# Fitting a helical minibinder to a basic face of ribosomal protein uS17

A surface crowded with arginine and lysine, with a few hydrophobic side chains exposed among them, poses an awkward problem: a binder must cover the nonpolar groups without burying the neighbouring charges unpaired. Here that surface is formed by strands and a loop of small ribosomal subunit protein uS17 from Syntrophobacter fumaroxidans. A 93-residue minibinder meets it mainly with two helices.

Target sequence: MEEQKSGRKTRVGRVLSNKMDKTVVVVVERLIHHPQYHKFIRRQNKFKAHDAQNACRVGDRVIIEESRPISKDKRWVVVQVLDKAVI

Starting binder: QDLKSLSFEELKAKVYDLALAGINLLERMGDYGHKEFIRAFHNYNRVEDEFEDAQGDDDDSEDMDRKKRMLKRRLRRLYYIFERIVKELKAAQ

Structure prediction before any mutation:
Amino acid sequence: MEEQKSGRKTRVGRVLSNKMDKTVVVVVERLIHHPQYHKFIRRQNKFKAHDAQNACRVGDRVIIEESRPISKDKRWVVVQVLDKAVI
Amino acid sequence: QDLKSLSFEELKAKVYDLALAGINLLERMGDYGHKEFIRAFHNYNRVEDEFEDAQGDDDDSEDMDRKKRMLKRRLRRLYYIFERIVKELKAAQ
Repeated sequence: MEEQKSGRKTRVGRVLSNKMDKTVVVVVERLIHHPQYHKFIRRQNKFKAHDAQNACRVGDRVIIEESRPISKDKRWVVVQVLDKAVI
Repeated sequence: QDLKSLSFEELKAKVYDLALAGINLLERMGDYGHKEFIRAFHNYNRVEDEFEDAQGDDDDSEDMDRKKRMLKRRLRRLYYIFERIVKELKAAQ
């Protein structure tokens, strides 16, 4: 396996919670279609991401980027807010 | 809107929202065999797969930007396809 030097993987998701200092939980959803069953499935994964400015609000759509581990469970950084939460 | 001015991530997010809206409408209508929608949805999934496959390589950001530009053209086409289908489904419900 080649050396992994990049924290370059990105995901787009929504902020699920912002209750921790400088940390948000982001849910990333992928839509799947089963051609055999003609069904649509939503697959969700949750990621802890660093929000150094405490700028994210619940419901914001954000880009997170993979980074070197900041802590045991935190290997992502919020790099951009795409959309602010809307009702 | 001017889709060409959007970043790859912004455009992907908009296409995602339209695809999800279409899924929700089709499920409410009980229409699980909408062929045009399913075809567009598979094309959207292929774009996501190609993007994911390109990520994590030991590439510089220039190669990733080039890939994003190529994939943006496909996303713009999908945006209009999904937008039309969603409008048609809303009109039919």

All structures and outcomes here are computed predictions, and none has been measured. Each step modifies the working design, the best so far, and is compared with it. Residues belong to the binder unless marked as the target's.

## 1. Positions 37 and 49

F to W at position 37, with D to K at position 49, is predicted to diminish binding. Both lie on helix 2, where either ring at 37 rests against target F40. K49 loses the aspartate's salt bridge to target R30, and the bridges from E48 and E52 also disappear. Charge repulsion is a plausible cause, though the paired changes prevent a firm assignment. Neither is kept.

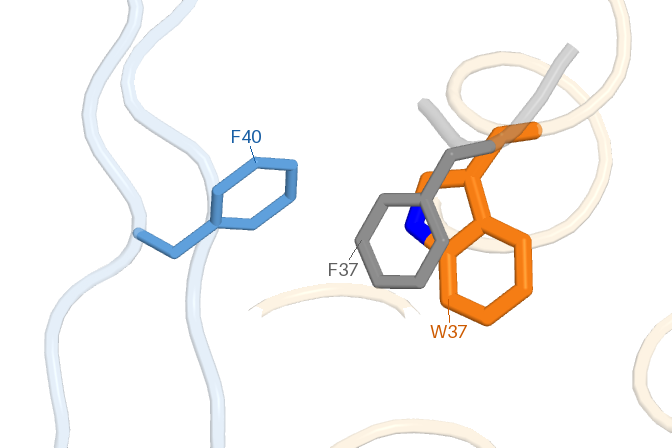
F to W at position 37 beside target F40, with the old side chain gray, the new one orange and the target blue. Here and below, any dashes link polar atoms that lie close in one sampled model; a bond that most other predictions lack is treated as absent in the text.

## 2. Positions 38 and 56

Changing I to H at position 38 and G to D at position 56 leaves predicted binding about level. H38 still touches target H33 and reaches target F40, while D56 pairs with target K9. Elsewhere on helix 2, H42 loses its hydrogen bond and E52 switches arginine partners, so gains and losses may cancel. The working design stays.

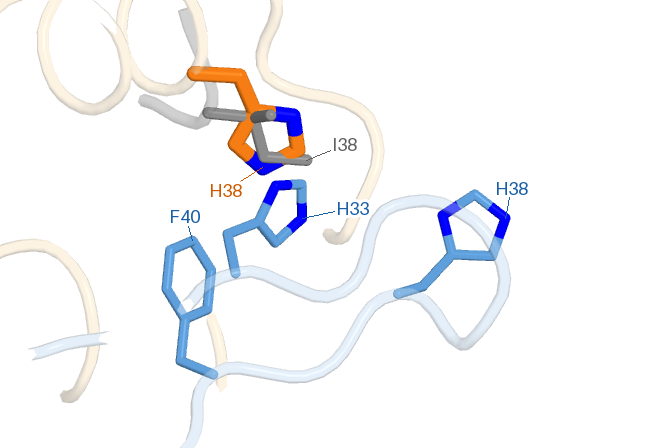
I to H at position 38, with target H33, H38 and F40.

## 3. Positions 24 and 58

N to E at position 24 and D to E at position 58 make little difference to predicted binding and are set aside. On helix 1, a hydrogen bond to target R42 becomes a salt bridge, while E58, in a loop, only grazes target G7. The arginine appears to accept either a neutral or an acidic partner.

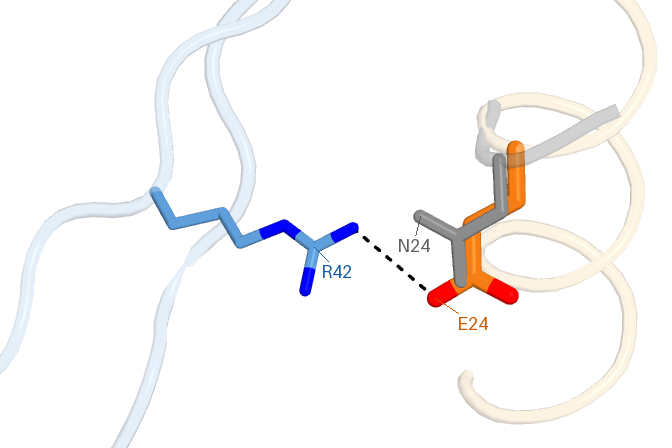
N to E at position 24, with target R42.

## 4. Positions 20 and 56

Together, L to W at position 20 and G to Y at position 56 are predicted to diminish binding sharply. W20, on helix 1, retains leucine's contact with target L31 and extends to target R42. Y56 packs against and hydrogen-bonds to target K9, which glycine hardly reaches. These added contacts do not explain the loss, though the large rings may fit poorly. Both are dropped.

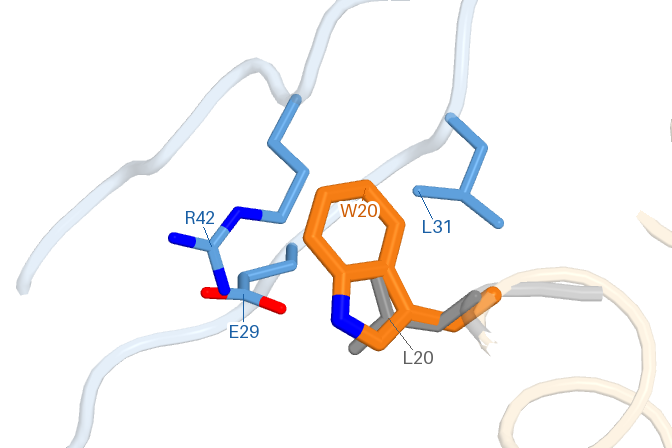
L to W at position 20, with target E29, L31 and R42.

## 5. Positions 27 and 52

With E to V at position 27 and E to Q at position 52, predicted binding holds roughly steady, and neither is adopted. Position 27 skims target F40 before and after. Q52 lies against target R11 without the former salt bridge, suggesting that this charge pair is dispensable, although new packing by Y32 may compensate.

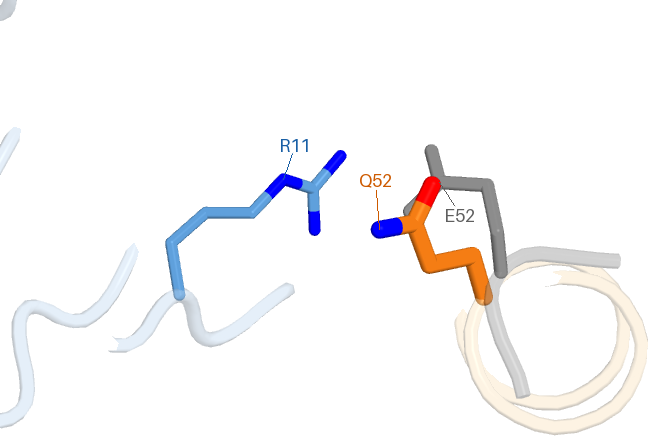
E to Q at position 52, with target R11.

## 6. Positions 23 and 45

I to W at position 23 plus N to H at position 45 is predicted to diminish binding greatly. In the working design, I23 sits against target L31 and F40, and N45 lightly brushes target residues 30 to 33. Larger side chains might crowd this region, but the variant cannot be placed reliably on the target, so its contacts are unknown. It is discarded.

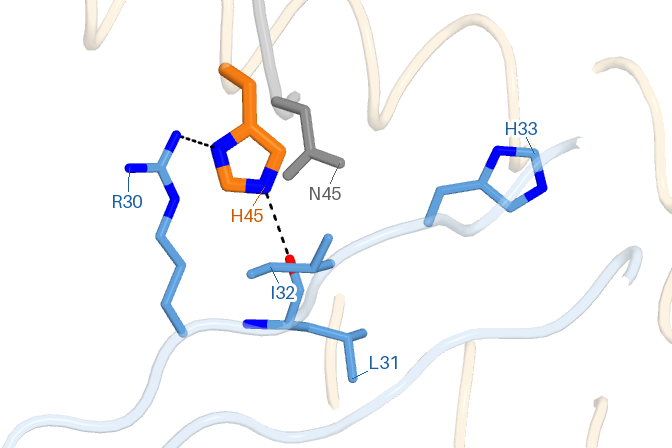
N to H at position 45, with target R30, L31, I32 and H33.

## 7. Position 16

Y to H at position 16 is predicted to boost binding, and it enters the working design. Like tyrosine, this helix 1 histidine hydrogen-bonds to target E29 and lies against target E29 and L31. Its contacts alone therefore do not explain the gain. The smaller ring may let the helix settle differently, consistent with E10 now reaching target L82.

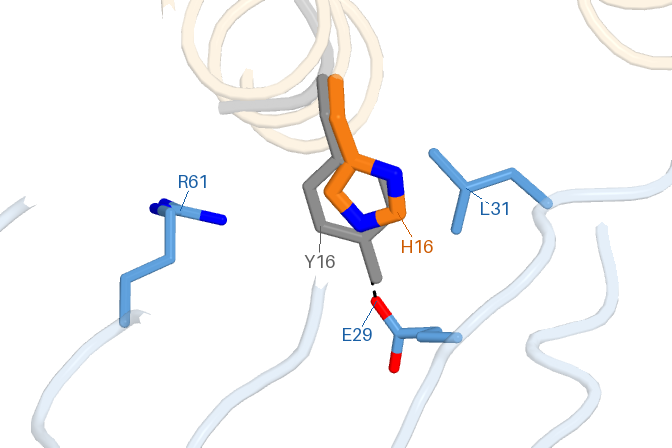
Y to H at position 16, with target E29, L31 and R61.

## 8. Position 13

Changing A to E at position 13 is predicted to diminish binding. Alanine tucks against target R61; glutamate keeps that contact, adds a salt bridge to it and touches target V12, while E10 leaves target L82. Stripping water from a carboxylate in this close approach may cost more than the bridge returns. Alanine stays.

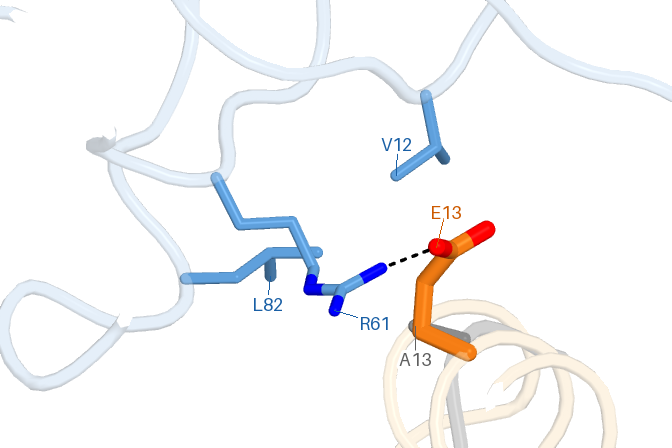
A to E at position 13, with target V12, R61 and L82.

## 9. Position 20

L to Y at position 20 is predicted to diminish binding and is not retained. Leucine here contacts target L31 and R42, and tyrosine adds target E29. Taken with the tryptophan in step 4, this isolated change suggests that a compact aliphatic group fits better than a broad ring, even one touching more of the target.

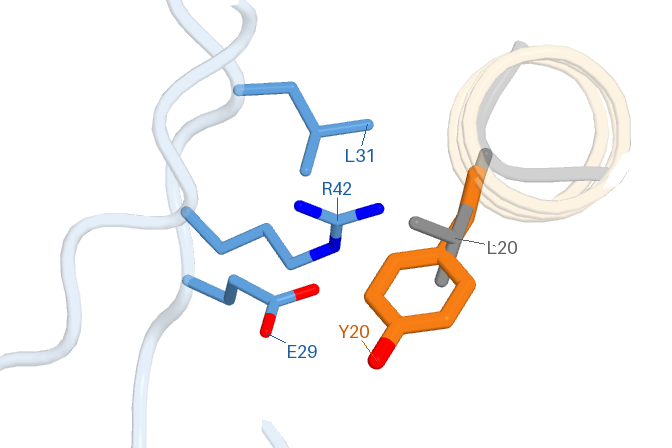
L to Y at position 20, with target E29, L31 and R42.

## 10. Positions 17 and 60

The pairing of D to E at position 17 with D to Y at position 60 is predicted to diminish binding. E17 preserves the salt bridge to target R61 and adds one to target R14. Loop position 60 has no lasting target contact in either form. The contacts leave the result unexplained; a more flexible side chain at 17 or the lost negative charge at 60 could contribute. Both aspartates remain.

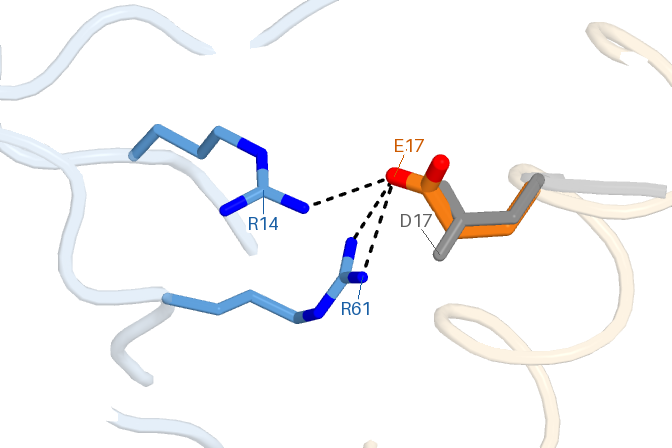
D to E at position 17, with target R14 and R61.

## 11. Positions 9 and 56

E to D at position 9 and G to A at position 56 are predicted to boost binding, and both carry forward. The shorter acid on helix 1 stays against target V12 and I63 and gains a hydrogen bond to target T10. A56 meets target K9, where glycine has no stable contact, and may also steady helix 2, since alanine favors helices. Either change could be responsible.

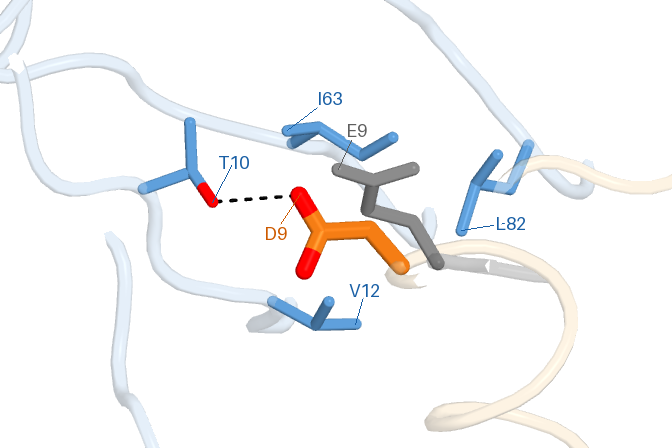
E to D at position 9, with target T10, V12, I63 and L82.

## 12. Positions 10 and 55

Combining E to I at position 10 with Q to H at position 55 is predicted to diminish binding. I10 still touches target L82 but lacks glutamate's hydrogen bond to target Q80. H55 trades glutamine's bonds to the side chain and backbone of target T10 for one to the backbone of target R8. Losing these polar anchors plausibly matters, and the pair is rejected.

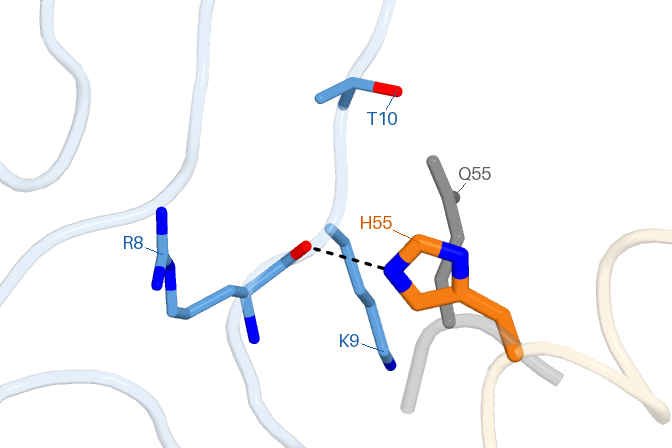
Q to H at position 55, with target R8, K9 and T10.

## 13. Positions 19 and 27

After A to V at position 19 and E to Q at position 27, predicted binding is essentially unchanged. Valine turns a glancing contact with target L31 into real packing, but L20 and I23 lose theirs, so coverage may simply shift along helix 1. Position 27 remains at the fringe of target F40. Neither change is taken up.

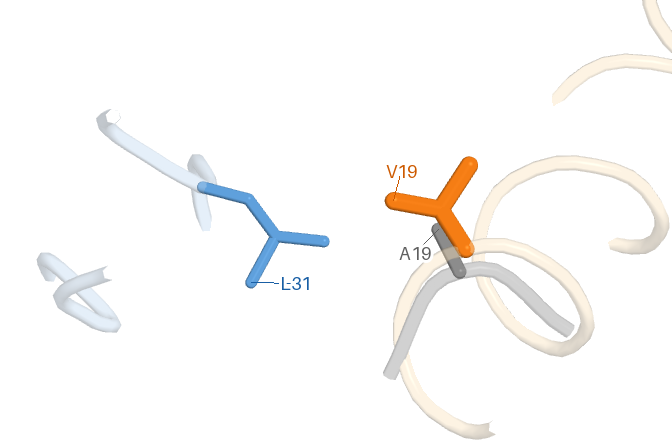
A to V at position 19, with target L31.

## 14. Positions 38 and 41

I to N at position 38, alongside F to L at position 41, is predicted to boost binding slightly. N38 keeps the contact with target H33 and adds a hydrogen bond to it, while H42 loses its own. L41 covers target L31, I32, H33 and F40, as phenylalanine does. Its smaller size may admit helix 1, since L26 and E27 now meet target F40 and E27 pairs with target R42, but the changes are not tested apart. Both join the working design.

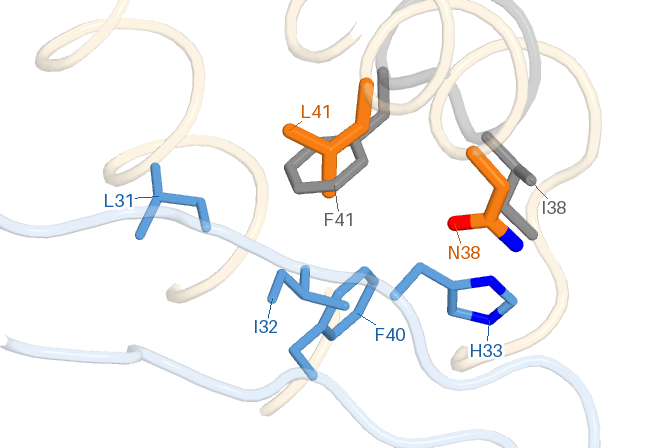
F to L at position 41 and I to N at position 38, with target L31, I32, H33 and F40.

## 15. Positions 55 and 56

Q to E at position 55 and A to D at position 56 have no clear effect on predicted binding. E55 holds the backbone bond to target T10, loses the side-chain bond and pairs with target R11. D56 replaces packing against target K9 with a salt bridge. Solvent screening may limit what these charges add. The working design stands.

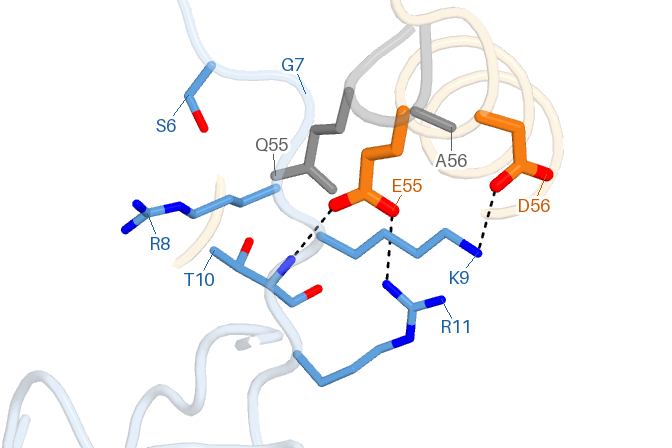
Q to E at position 55 and A to D at position 56, with target S6 through R11.

## 16. Positions 17 and 55

D to Y at position 17 with Q to D at position 55 is predicted to diminish binding severely. Tyrosine forfeits the salt bridge to target R61 and scarcely touches it. D55, perhaps too short to reach, leaves target K9 and T10 and makes a backbone hydrogen bond with target Q4. Each helix thus loses an anchor, and neither change survives.

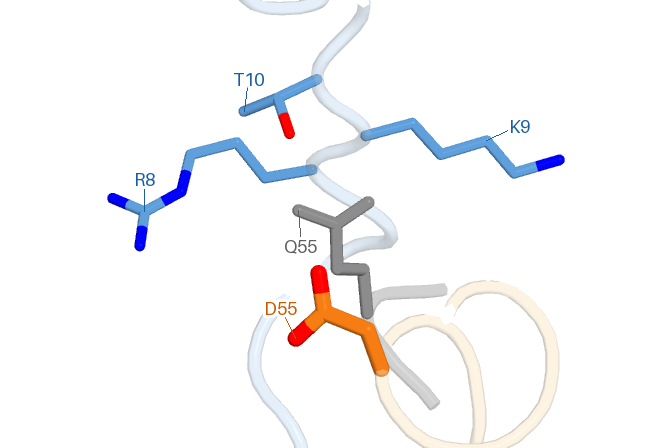
Q to D at position 55, with target R8, K9 and T10.

## 17. Positions 27 and 45

Changing E to R at position 27 and N to E at position 45 is predicted to diminish binding by a wide margin. R27 bonds to the backbone of target F40 but loses the bridge to target R42, which it may repel. E45 bonds to the backbone of target H33 in place of target L31; unlike asparagine, its charged side chain cannot donate a hydrogen bond. Either could unsettle the fit, and both are dropped.

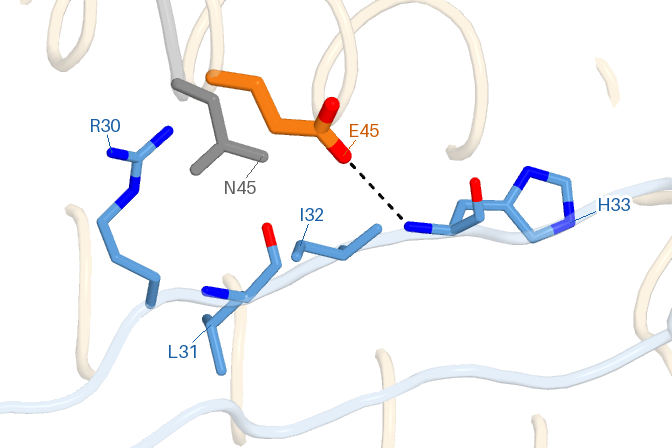
N to E at position 45, with target R30, L31, I32 and H33.

## 18. Positions 9 and 23

D to L at position 9 and I to D at position 23 are predicted to diminish binding steeply. L9 keeps the packing against target V12 and I63 but loses the bond to target T10. D23 gains a bridge to target R42, yet puts a charge where isoleucine covers target L31 and F40, probably at a high desolvation cost. The pair is not kept.

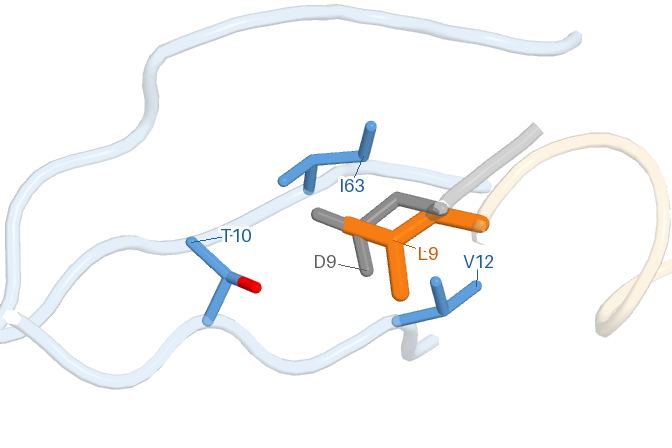
D to L at position 9, with target T10, V12 and I63.

## 19. Positions 12 and 50

K to S at position 12 and E to R at position 50 leave predicted binding much the same. Serine gives up lysine's contact with target V12, and position 50 has no persistent partner either way. Both sites appear peripheral, and the working design is retained.

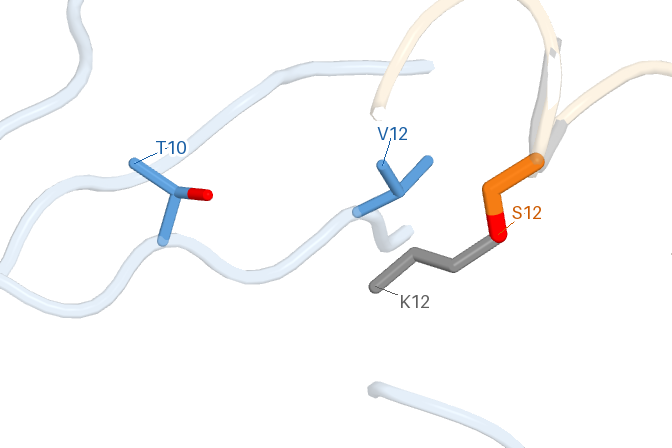
K to S at position 12, with target T10 and V12.

## The resulting design

The best design carries D9, H16, N38, L41 and A56, which together are predicted to boost binding greatly over the start.

Final binder: QDLKSLSFDELKAKVHDLALAGINLLERMGDYGHKEFNRALHNYNRVEDEFEDAQADDDDSEDMDRKKRMLKRRLRRLYYIFERIVKELKAAQ

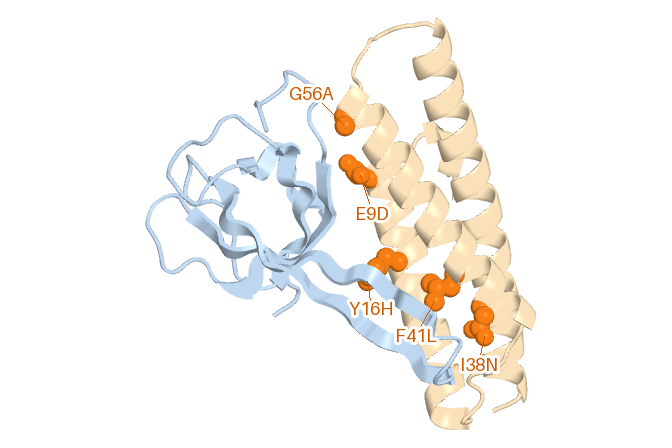
The final complex, with the target pale blue, the binder pale orange and side chains that differ from the start as orange spheres.

## What this target wants

The predictions favor moderately sized aliphatic side chains at positions 20, 23 and 41, covering the patch around target L31 and F40, with an aromatic at 37. Around that core they favor well-placed hydrogen bonds: H16 to target E29, N38 to target H33, N45 to the backbone of target L31, and D9 and Q55 to target T10. Alanine suits the close approaches at 13 and 56, and acids at 17, 27 and 49 meet target R61, R42 and R30, respectively. Most of these preferences are inferred from paired changes; only those at 13, 16 and 20 rest on single ones.

The same predictions argue against large rings at 20 or 23, acids at 13 or 23, positive charges at 27 or 49, and replacements at 45 or 55 that abandon their backbone partners. Basic as this target is, extra salt bridges bring no reliable predicted gain, and a compact fit that preserves the polar anchors fares better.